# Substitutions in a nanobody against a Tsukamurella sensory transduction regulator

Target, the sensory transduction regulator from Tsukamurella: MSDPGARFDVLRRRLESALGTVVPLRRDGEGTIRIEFGEAPASVQVYELTDGIDVYAVTQVIALDLPLTDQLVSDVEAAGESVQFGTLRLMRREVSADLVLQYTFPASELGGDALRDFVAFLLSQGLNARKRLVA

Starting nanobody (VHH), numbered sequentially along the chain: QVQLVETGGGLVQPGGSLRLSCTASGFTFSLTSDHWVRQAPGKGLEWLSGISDIGDSKFYADSVKGRFTISRDNAKNTLYLQMNSLQPDDTAVYFCAKRVFDFSNYDYYYWGQGTQVTVSS

Predicted starting complex, target first:
């Protein structure tokens, strides 16, 4: 074991190298990687889930401030049926909700093109969900 | 530099109408939602209306529902508030606010400087 921050920086750089040529990304002051992906941006946090398992935790924001109605809840449930990886979640506010897609996966097993392709697939699900909710 | 500028405030008689505008510049965020908020003399902030970042889904506080209409022209980066049937209780400084997504600051807003609306009998 070395400094956990150094270990996580390796994983952050791996993600940045895999995605940086195909989508805009940047790192914030806390080490979170911010990804622009069409109209639905995402962030990736890296942390140790349990001993020996580091993860990429992806949260994609699909929409902000949707009016909170029974119809919205039904529409999100329906959109969620076509999500193969991750969970669509309504983050409730007082009179509105934000819609996010969340998925956490082990970091050490993917790299290069496989990592790029998986994250692109994951985020494409969120864009598709967004399109369904606008339609 | 992010900047929001409100215009269209002024003095109006009870029962009158005003249309406020808020023009945004310097924004680079891909996902925002738009809001109007007011502050009456000696009171806290009162949220009035919002429009979601997708679709033209609009929502209103009960105090203004039916009298105020929010709208947006994305080509002009301009947010509007049409205010009808104004009463003295609507006297306030009106602010536009753009909510941006930031995982570090989930509820982060950019604010305009405000425009005064005075409804005097």
């Amino acid at each position: 074991m070395s400094d956990p921050g150094a270990r996580f920086d390796v994983l952050r750089r791996r993600l940045e190298s895999a995605l940086g040529t195909v989508v805009p990304l940047r790192r914030d002051g806390e080490g979170t990687i911010r990804i622009e992906f069409g109209e639905a941006p995402a962030s990736v946090q890296v942390y140790e889930l349990t001993d020996g398992i580091d993860v990429y935790a992806v949260t994609q924001v699909i929409a902000l401030d949707l009016p909170l109605t029974d119809q919205l809840v039904s529409d999100v449930e329906a959109a969620g049926e076509s999500v193969q990886f991750g969970t669509l979640r309504l983050m409730r506010r007082e009179v509105s909700a934000d819609l996010v897609l969340q998925y956490t996966f082990p970091a050490s097993e993917l790299g290069g093109d496989a990592l790029r392709d998986f994250v692109a697939f994951l985020l494409s699900q969120g864009l598709n969900a967004r399109k369904r909710l606008v339609a | 530099q992010v900047q929001l500028v409100e215009t269209g405030g002024g003095l109006v008689q009870p029962g009158g109408s005003l249309r406020l505008s808020c023009t945004a510049s310097g924004f680079t965020f891909s996902l925002t939602s738009d809001h109007w908020v007011r502050q009456a003399p000696g009171k806290g902030l009162e949220w009035l209306s919002g429009i979601s970042d997708i679709g033209d889904s609009k929502f209103y506080a009960d105090s203004v529902k039916g009298r105020f209409t929010i709208s947006r022209d994305n080509a002009k980066n301009t947010l509007y508030l049409q205010m009808n049937s104004l009463q003295p209780d609507d006297t306030a400084v009106y602010f536009c606010a753009k909510r941006v997504f930031d995982f570090s600051n989930y509820d982060y807003y950019y604010w305009g400087q405000g425009t005064q609306v005075t409804v005097s009998s």

All structures and effects on binding described here were computed, not measured in an experiment.

## 1. L31Y and S57M

In the prediction, L31Y with S57M appeared to have no real effect on binding. L31, in CDR1, had rested against the target's hydrophobic P41, V61 and L64. Tyrosine kept those contacts and added hydrogen bonds to the target's R130 and E39 backbone. In CDR2, S57 had lain against target P67, whereas methionine met target A63, R130 and V134.

The nanobody also shifted on the target. Its D56 gained a salt bridge to target R130, but its S52 left target L66 and its D53 lost a backbone-to-backbone hydrogen bond with target L64. The gains and losses may have cancelled. The starting design remained the template.

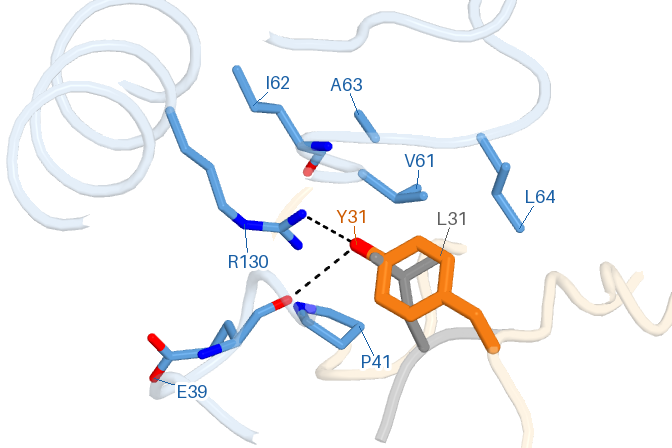
L31Y, with the old side chain in gray, the new one in orange, and target residues including E39, P41, V61, L64 and R130 in blue. Each close-up shows one of several predicted models, with close polar atoms joined by dashes; the text goes by what most predictions agree on, which may be fewer bonds.

## 2. Y106W

The computed binding call for Y106W was a gain. Y106, in CDR3, had lain against target D98 and hydrogen-bonded to it. Tryptophan settled against target V61 and V100 instead. Covering these valines with a broad indole ring was probably worth more than the hydrogen bond, since water can also satisfy an aspartate. The gain came despite some losses elsewhere, including the backbone pairing of binder D53 with target L64. Y106W was carried into the template.

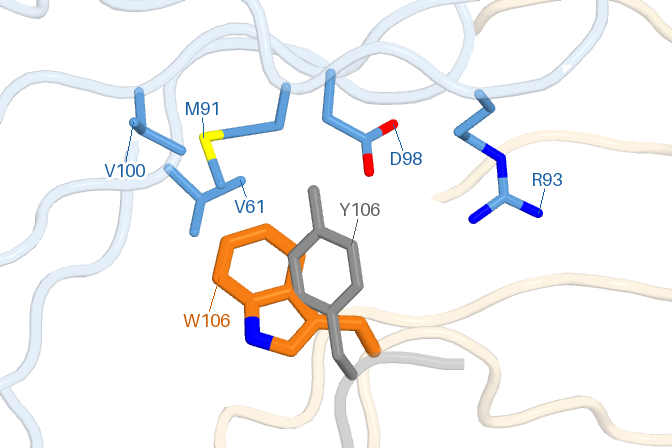
Y106W beside target V61, M91, R93, D98 and V100.

## 3. D107T and Y109F

The short version for D107T with Y109F: binding was predicted to be worse. Both CDR3 residues had engaged target R93, D107 through a salt bridge and Y109 through a hydrogen bond. Threonine lacked the charge and phenylalanine the hydroxyl, and neither kept a lasting contact with the target. Releasing that arginine probably caused the decline, although the share of each substitution could not be separated. Neither was kept.

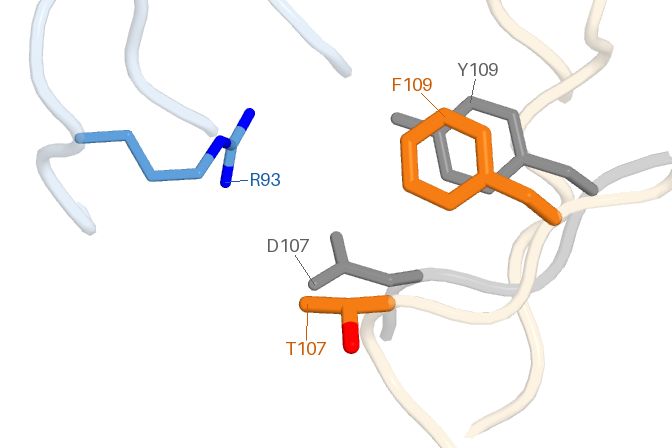
D107T and Y109F beside target R93.

## 4. R99E

Introducing R99E brought a steep decline in predicted binding. R99, in CDR3, had formed salt bridges with target D65 and D98 and leaned on target L64, while sitting close to the like charge of target R93. With glutamate, the nanobody could not be placed reliably on the target, so there were no new contacts to read. A negative charge between the aspartates presumably turned attraction into repulsion, outweighing any benefit near the target's arginine. The template kept R99.

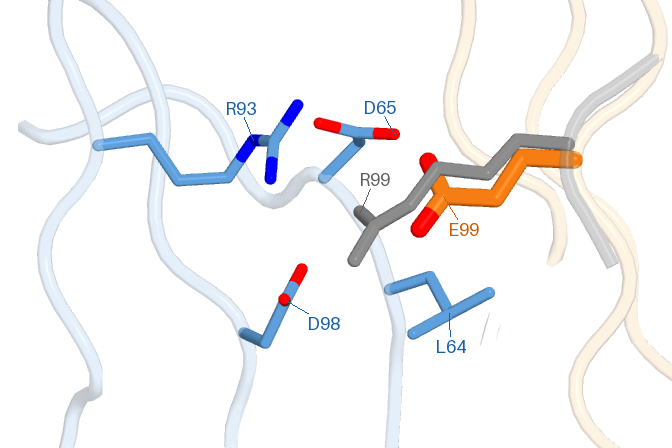
R99E laid onto the template's pose, with target L64, D65, R93 and D98.

## 5. G55L and D107G

G55L with D107G appeared to leave modelled binding about where it was. G55, in CDR2, had made no stable contact, and leucine reached target L66 and L133. Glycine at binder position 107 gave up the salt bridge to target R93. Binder F103 also moved from target A42, S43 and V61 to target L25 and R26. The new hydrophobic contact may have offset the lost salt bridge, or both effects may have been small. The template was unchanged.

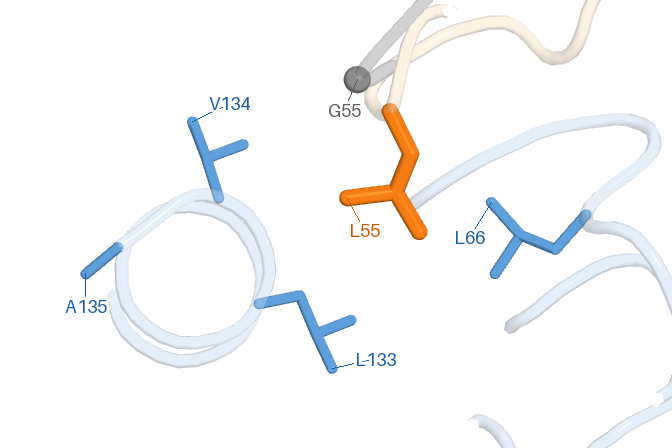
G55L beside target L66, L133, V134 and A135.

## 6. S30T

For S30T, the predicted binding call was no change. S30, in CDR1, had only grazed target G38 and E39, and threonine made similarly slight contact with target E36. Binder D53 regained its backbone pairing with target L64, while binder I54 lost touch with target L133. Exchanging small hydroxyl side chains at the rim of the interface seemed to matter little, and the template retained serine.

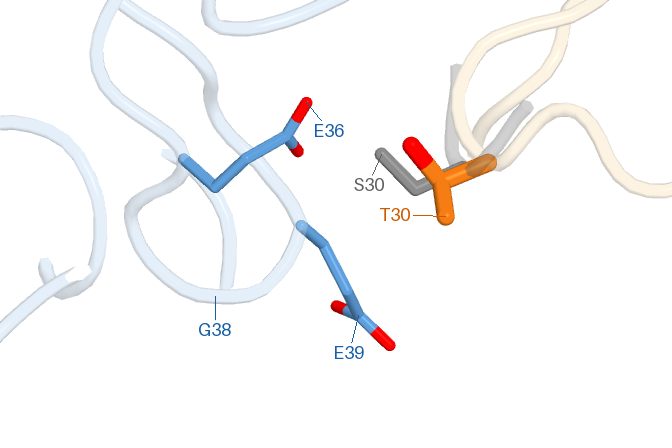
S30T near target E36, G38 and E39.

## 7. L31Y

The short version for L31Y alone: likely worse binding, according to the prediction. Leucine had fitted against target P41, V61 and L64, but in this template tyrosine left that patch and lay against target E39. The larger, more polar ring was probably harder to accommodate there. In mutant 1, tyrosine had stayed on the patch without a net penalty, but that mutant also had M57, Y106 and a shifted pose, so the cost seemed to depend on context. L31 was retained.

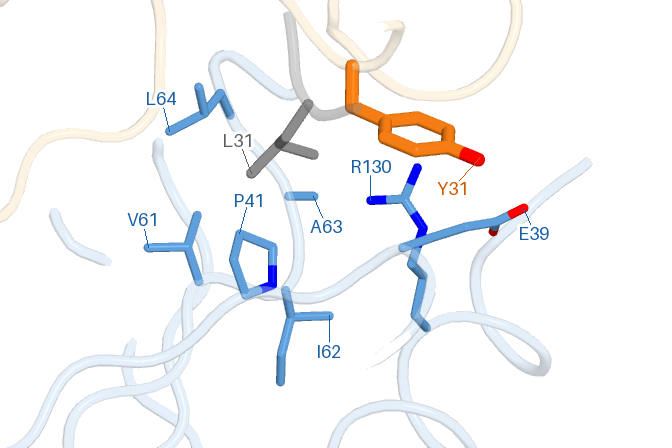
L31Y among target residues including E39, P41, V61 and L64.

## 8. G55R and F103W

Introducing G55R and F103W gave an improvement in computed binding. Where glycine had offered no lasting contact, arginine lay along target L66, formed a salt bridge with target D75 and hydrogen-bonded to the backbone of target L133. Its aliphatic stem and charged tip seemed well matched to this mixed surface.

F103, in CDR3, had contacted target A42, S43, T59 and V61. Tryptophan lost target T59, kept the rest and added target R34 and P41. Neither substitution was tested alone, so the credit belonged to the pair, and both entered the template.

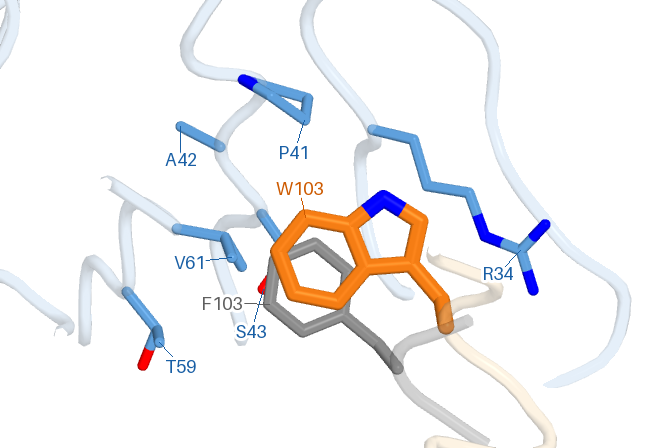
F103W beside target R34, P41, A42, S43, T59 and V61.

## 9. W103F and S104D

W103F with S104D appeared to improve predicted binding. S104, in CDR3, had merely brushed target R34, and aspartate turned that approach into a salt bridge. The restored F103 held on to target R34, P41 and A42 but gave up target S43 and V61. The backbone of binder S30 also gained a hydrogen bond to target R130.

The new charge pair was a plausible source of the gain, though it was not isolated, and tryptophan at 103 was evidently dispensable in this setting. The template now differed from the start by G55R, S104D and Y106W.

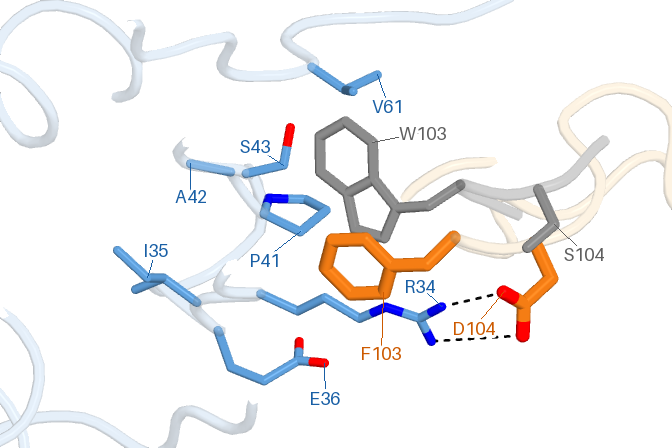
W103F and S104D with target residues including R34, P41, A42, S43 and V61.

## 10. S30D and D104N

The modelled binding call for S30D with D104N was a large loss. S30 had rested on target E39, with its backbone bonded to target R130. Aspartate lost that bond and only skimmed target G38 and E39, perhaps repelled by the glutamate. At binder position 104, asparagine reduced the salt bridge with target R34 to a hydrogen bond. Both changes in charge could have contributed, and both substitutions were dropped.

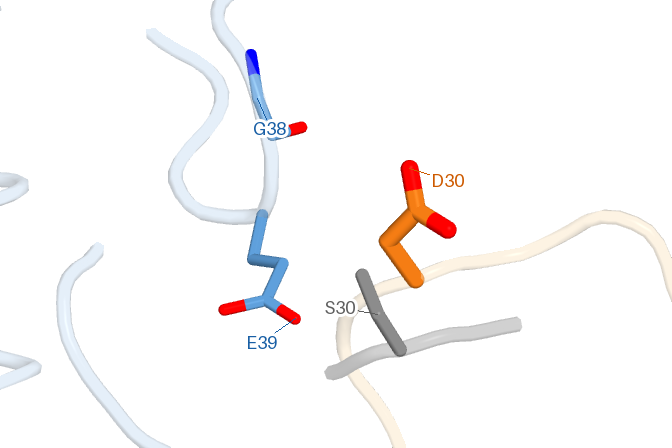
S30D near target G38 and E39.

## 11. W106V

The short version for W106V: much worse binding was predicted. Tryptophan had covered target V61 and V100, whereas valine reached neither and made only glancing contact with target R93. Nearby, binder R99 came off target L64 and binder F101 came off target P41. Together with mutant 2, this suggested that hydrophobicity alone was insufficient and that the position needed the reach and area of the indole. W106 stayed.

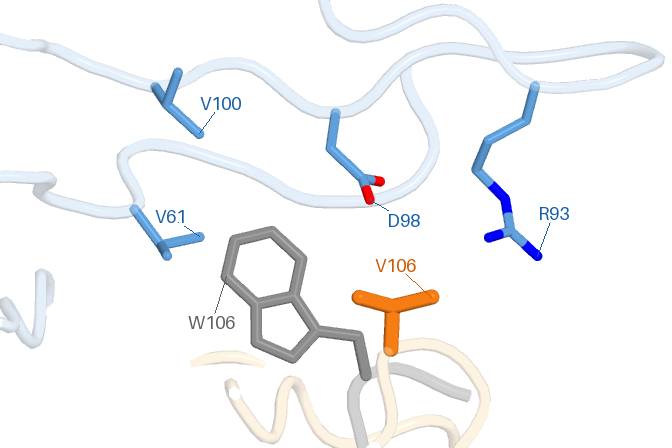
W106V beside target V61, R93, D98 and V100.

## 12. S30P and T32Y

Introducing S30P and T32Y into CDR1 led to a decline in expected binding. Proline still lay against target E39, but the backbone hydrogen bond to target R130 disappeared, possibly because the ring constrained the loop. Tyrosine at 32, like threonine before it, hardly met target L64, so its bulk added little. Binder L31, F59 and R99 lost contact with target A63, P67 and L64, respectively, which suggested a wider disturbance. Neither substitution was carried forward.

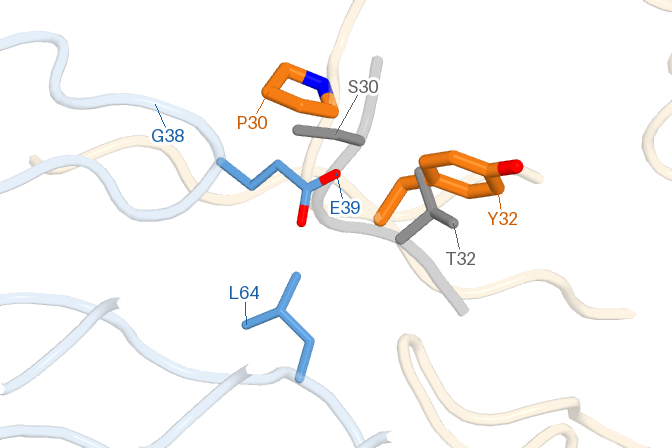
S30P and T32Y near target G38, E39 and L64.

## 13. L31K

L31K appeared to impair computed binding severely. Leucine had nestled among target P41, V61, A63 and L64. Lysine abandoned them for a faint contact with target R130 and V134, probably because burying a charge on a nonpolar patch is costly. CDR3 loosened on the same patch, with binder F103 leaving target P41 and binder W106 leaving target V61. A new salt bridge from binder D102 to target R34 did not compensate, and the template kept leucine.

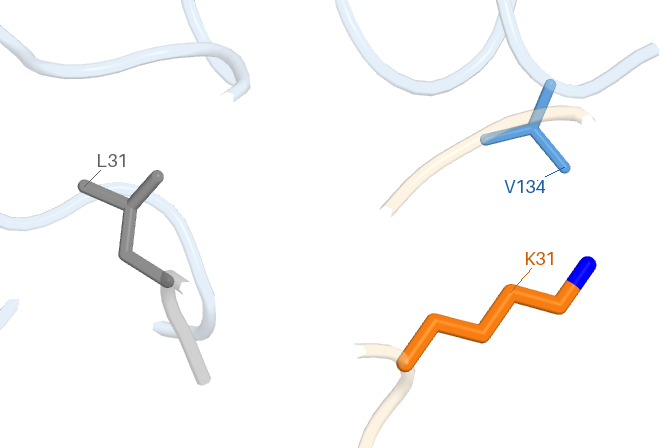
L31K near target V134, with the template laid onto the mutant's pose.

## 14. S57W and R99Q

For S57W with R99Q, the predicted binding call was a heavy loss. S57 had sat against target P67, and R99 had bridged target D65 and D98. The mutant gave no trustworthy binding arrangement, so its contacts could not explain the result. Given mutant 4, loss of the positive charge was the likelier cause, although a bulky tryptophan at 57 may also have interfered. The template stood.

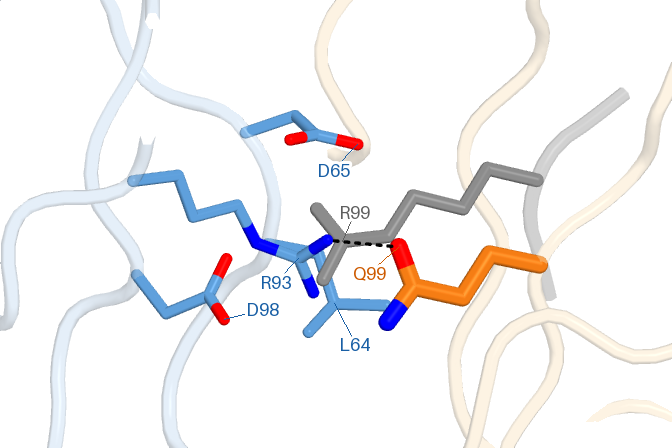
R99Q with target L64, D65, R93 and D98.

## 15. R55K and R99Y

The short version for R55K with R99Y: far weaker binding was expected. Lysine preserved the charge at 55 but lost arginine's hold on the target's L66, D75 and L133 backbone, and only grazed target L133, V134 and A135. Tyrosine at 99 lay against target L64 and D65 and hydrogen-bonded to target D98, but could not replace the salt bridges. The effects were not separable, though the result fitted the other mutants that removed R99. Both arginines were retained.

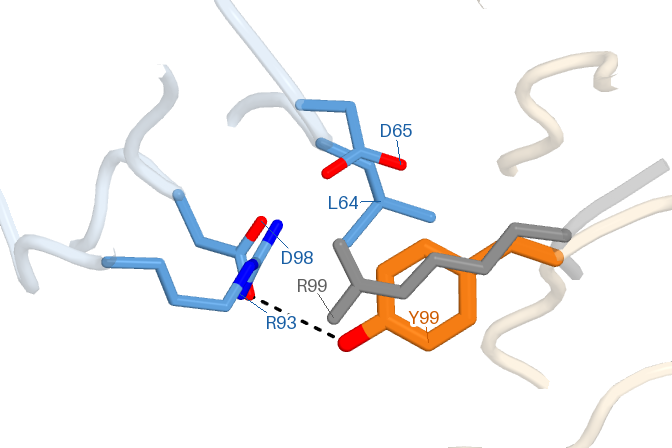
R99Y with target L64, D65, R93 and D98.

## Final design and what the target favored

The best design was mutant 9, carrying G55R, S104D and Y106W. Its predicted binding was far better than that of the starting nanobody, and its interface was modelled with confidence.

Final sequence: QVQLVETGGGLVQPGGSLRLSCTASGFTFSLTSDHWVRQAPGKGLEWLSGISDIRDSKFYADSVKGRFTISRDNAKNTLYLQMNSLQPDDTAVYFCAKRVFDFDNWDYYYWGQGTQVTVSS

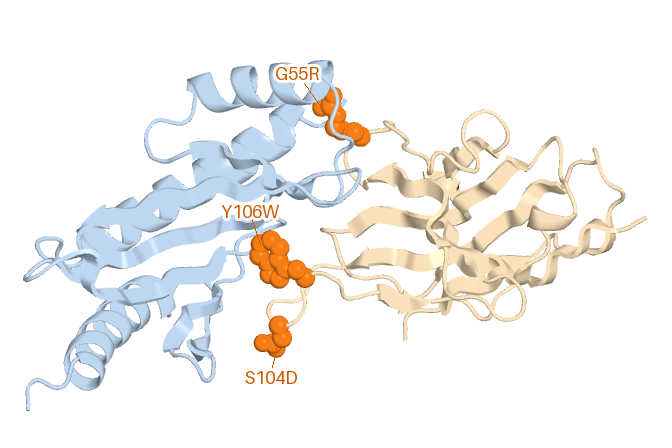
The whole final complex, with the target in pale blue, the binder in pale orange, and the side chains that differ from the start as orange spheres.

The predictions favored a binder that covered the target's nonpolar surface around P41, V61, L64 and V100. On the binder, that meant leucine at 31 and tryptophan at 106, supported by F101 and an aromatic residue at 103.

Around this patch, they favored complementary charges, most clearly arginine at 99 facing target D65 and D98. Arginine at 55 facing target D75 and aspartate at 104 facing target R34 also appeared beneficial, although each was changed only alongside another substitution. Binder D107 and Y109 supplied polar partners for target R93, and removing both was unfavorable. Binder S33 and H35 on target D65, D53 on target R130, and the hydrophobic I54 and F59 also belonged to the interface but were never varied.

The predictions argued against replacing the binder's R99, shrinking W106, or placing lysine at 31, where tyrosine was at best tolerated. At binder position 30, they favored keeping a small hydroxyl side chain, since the mutants carrying aspartate or proline there both fared worse.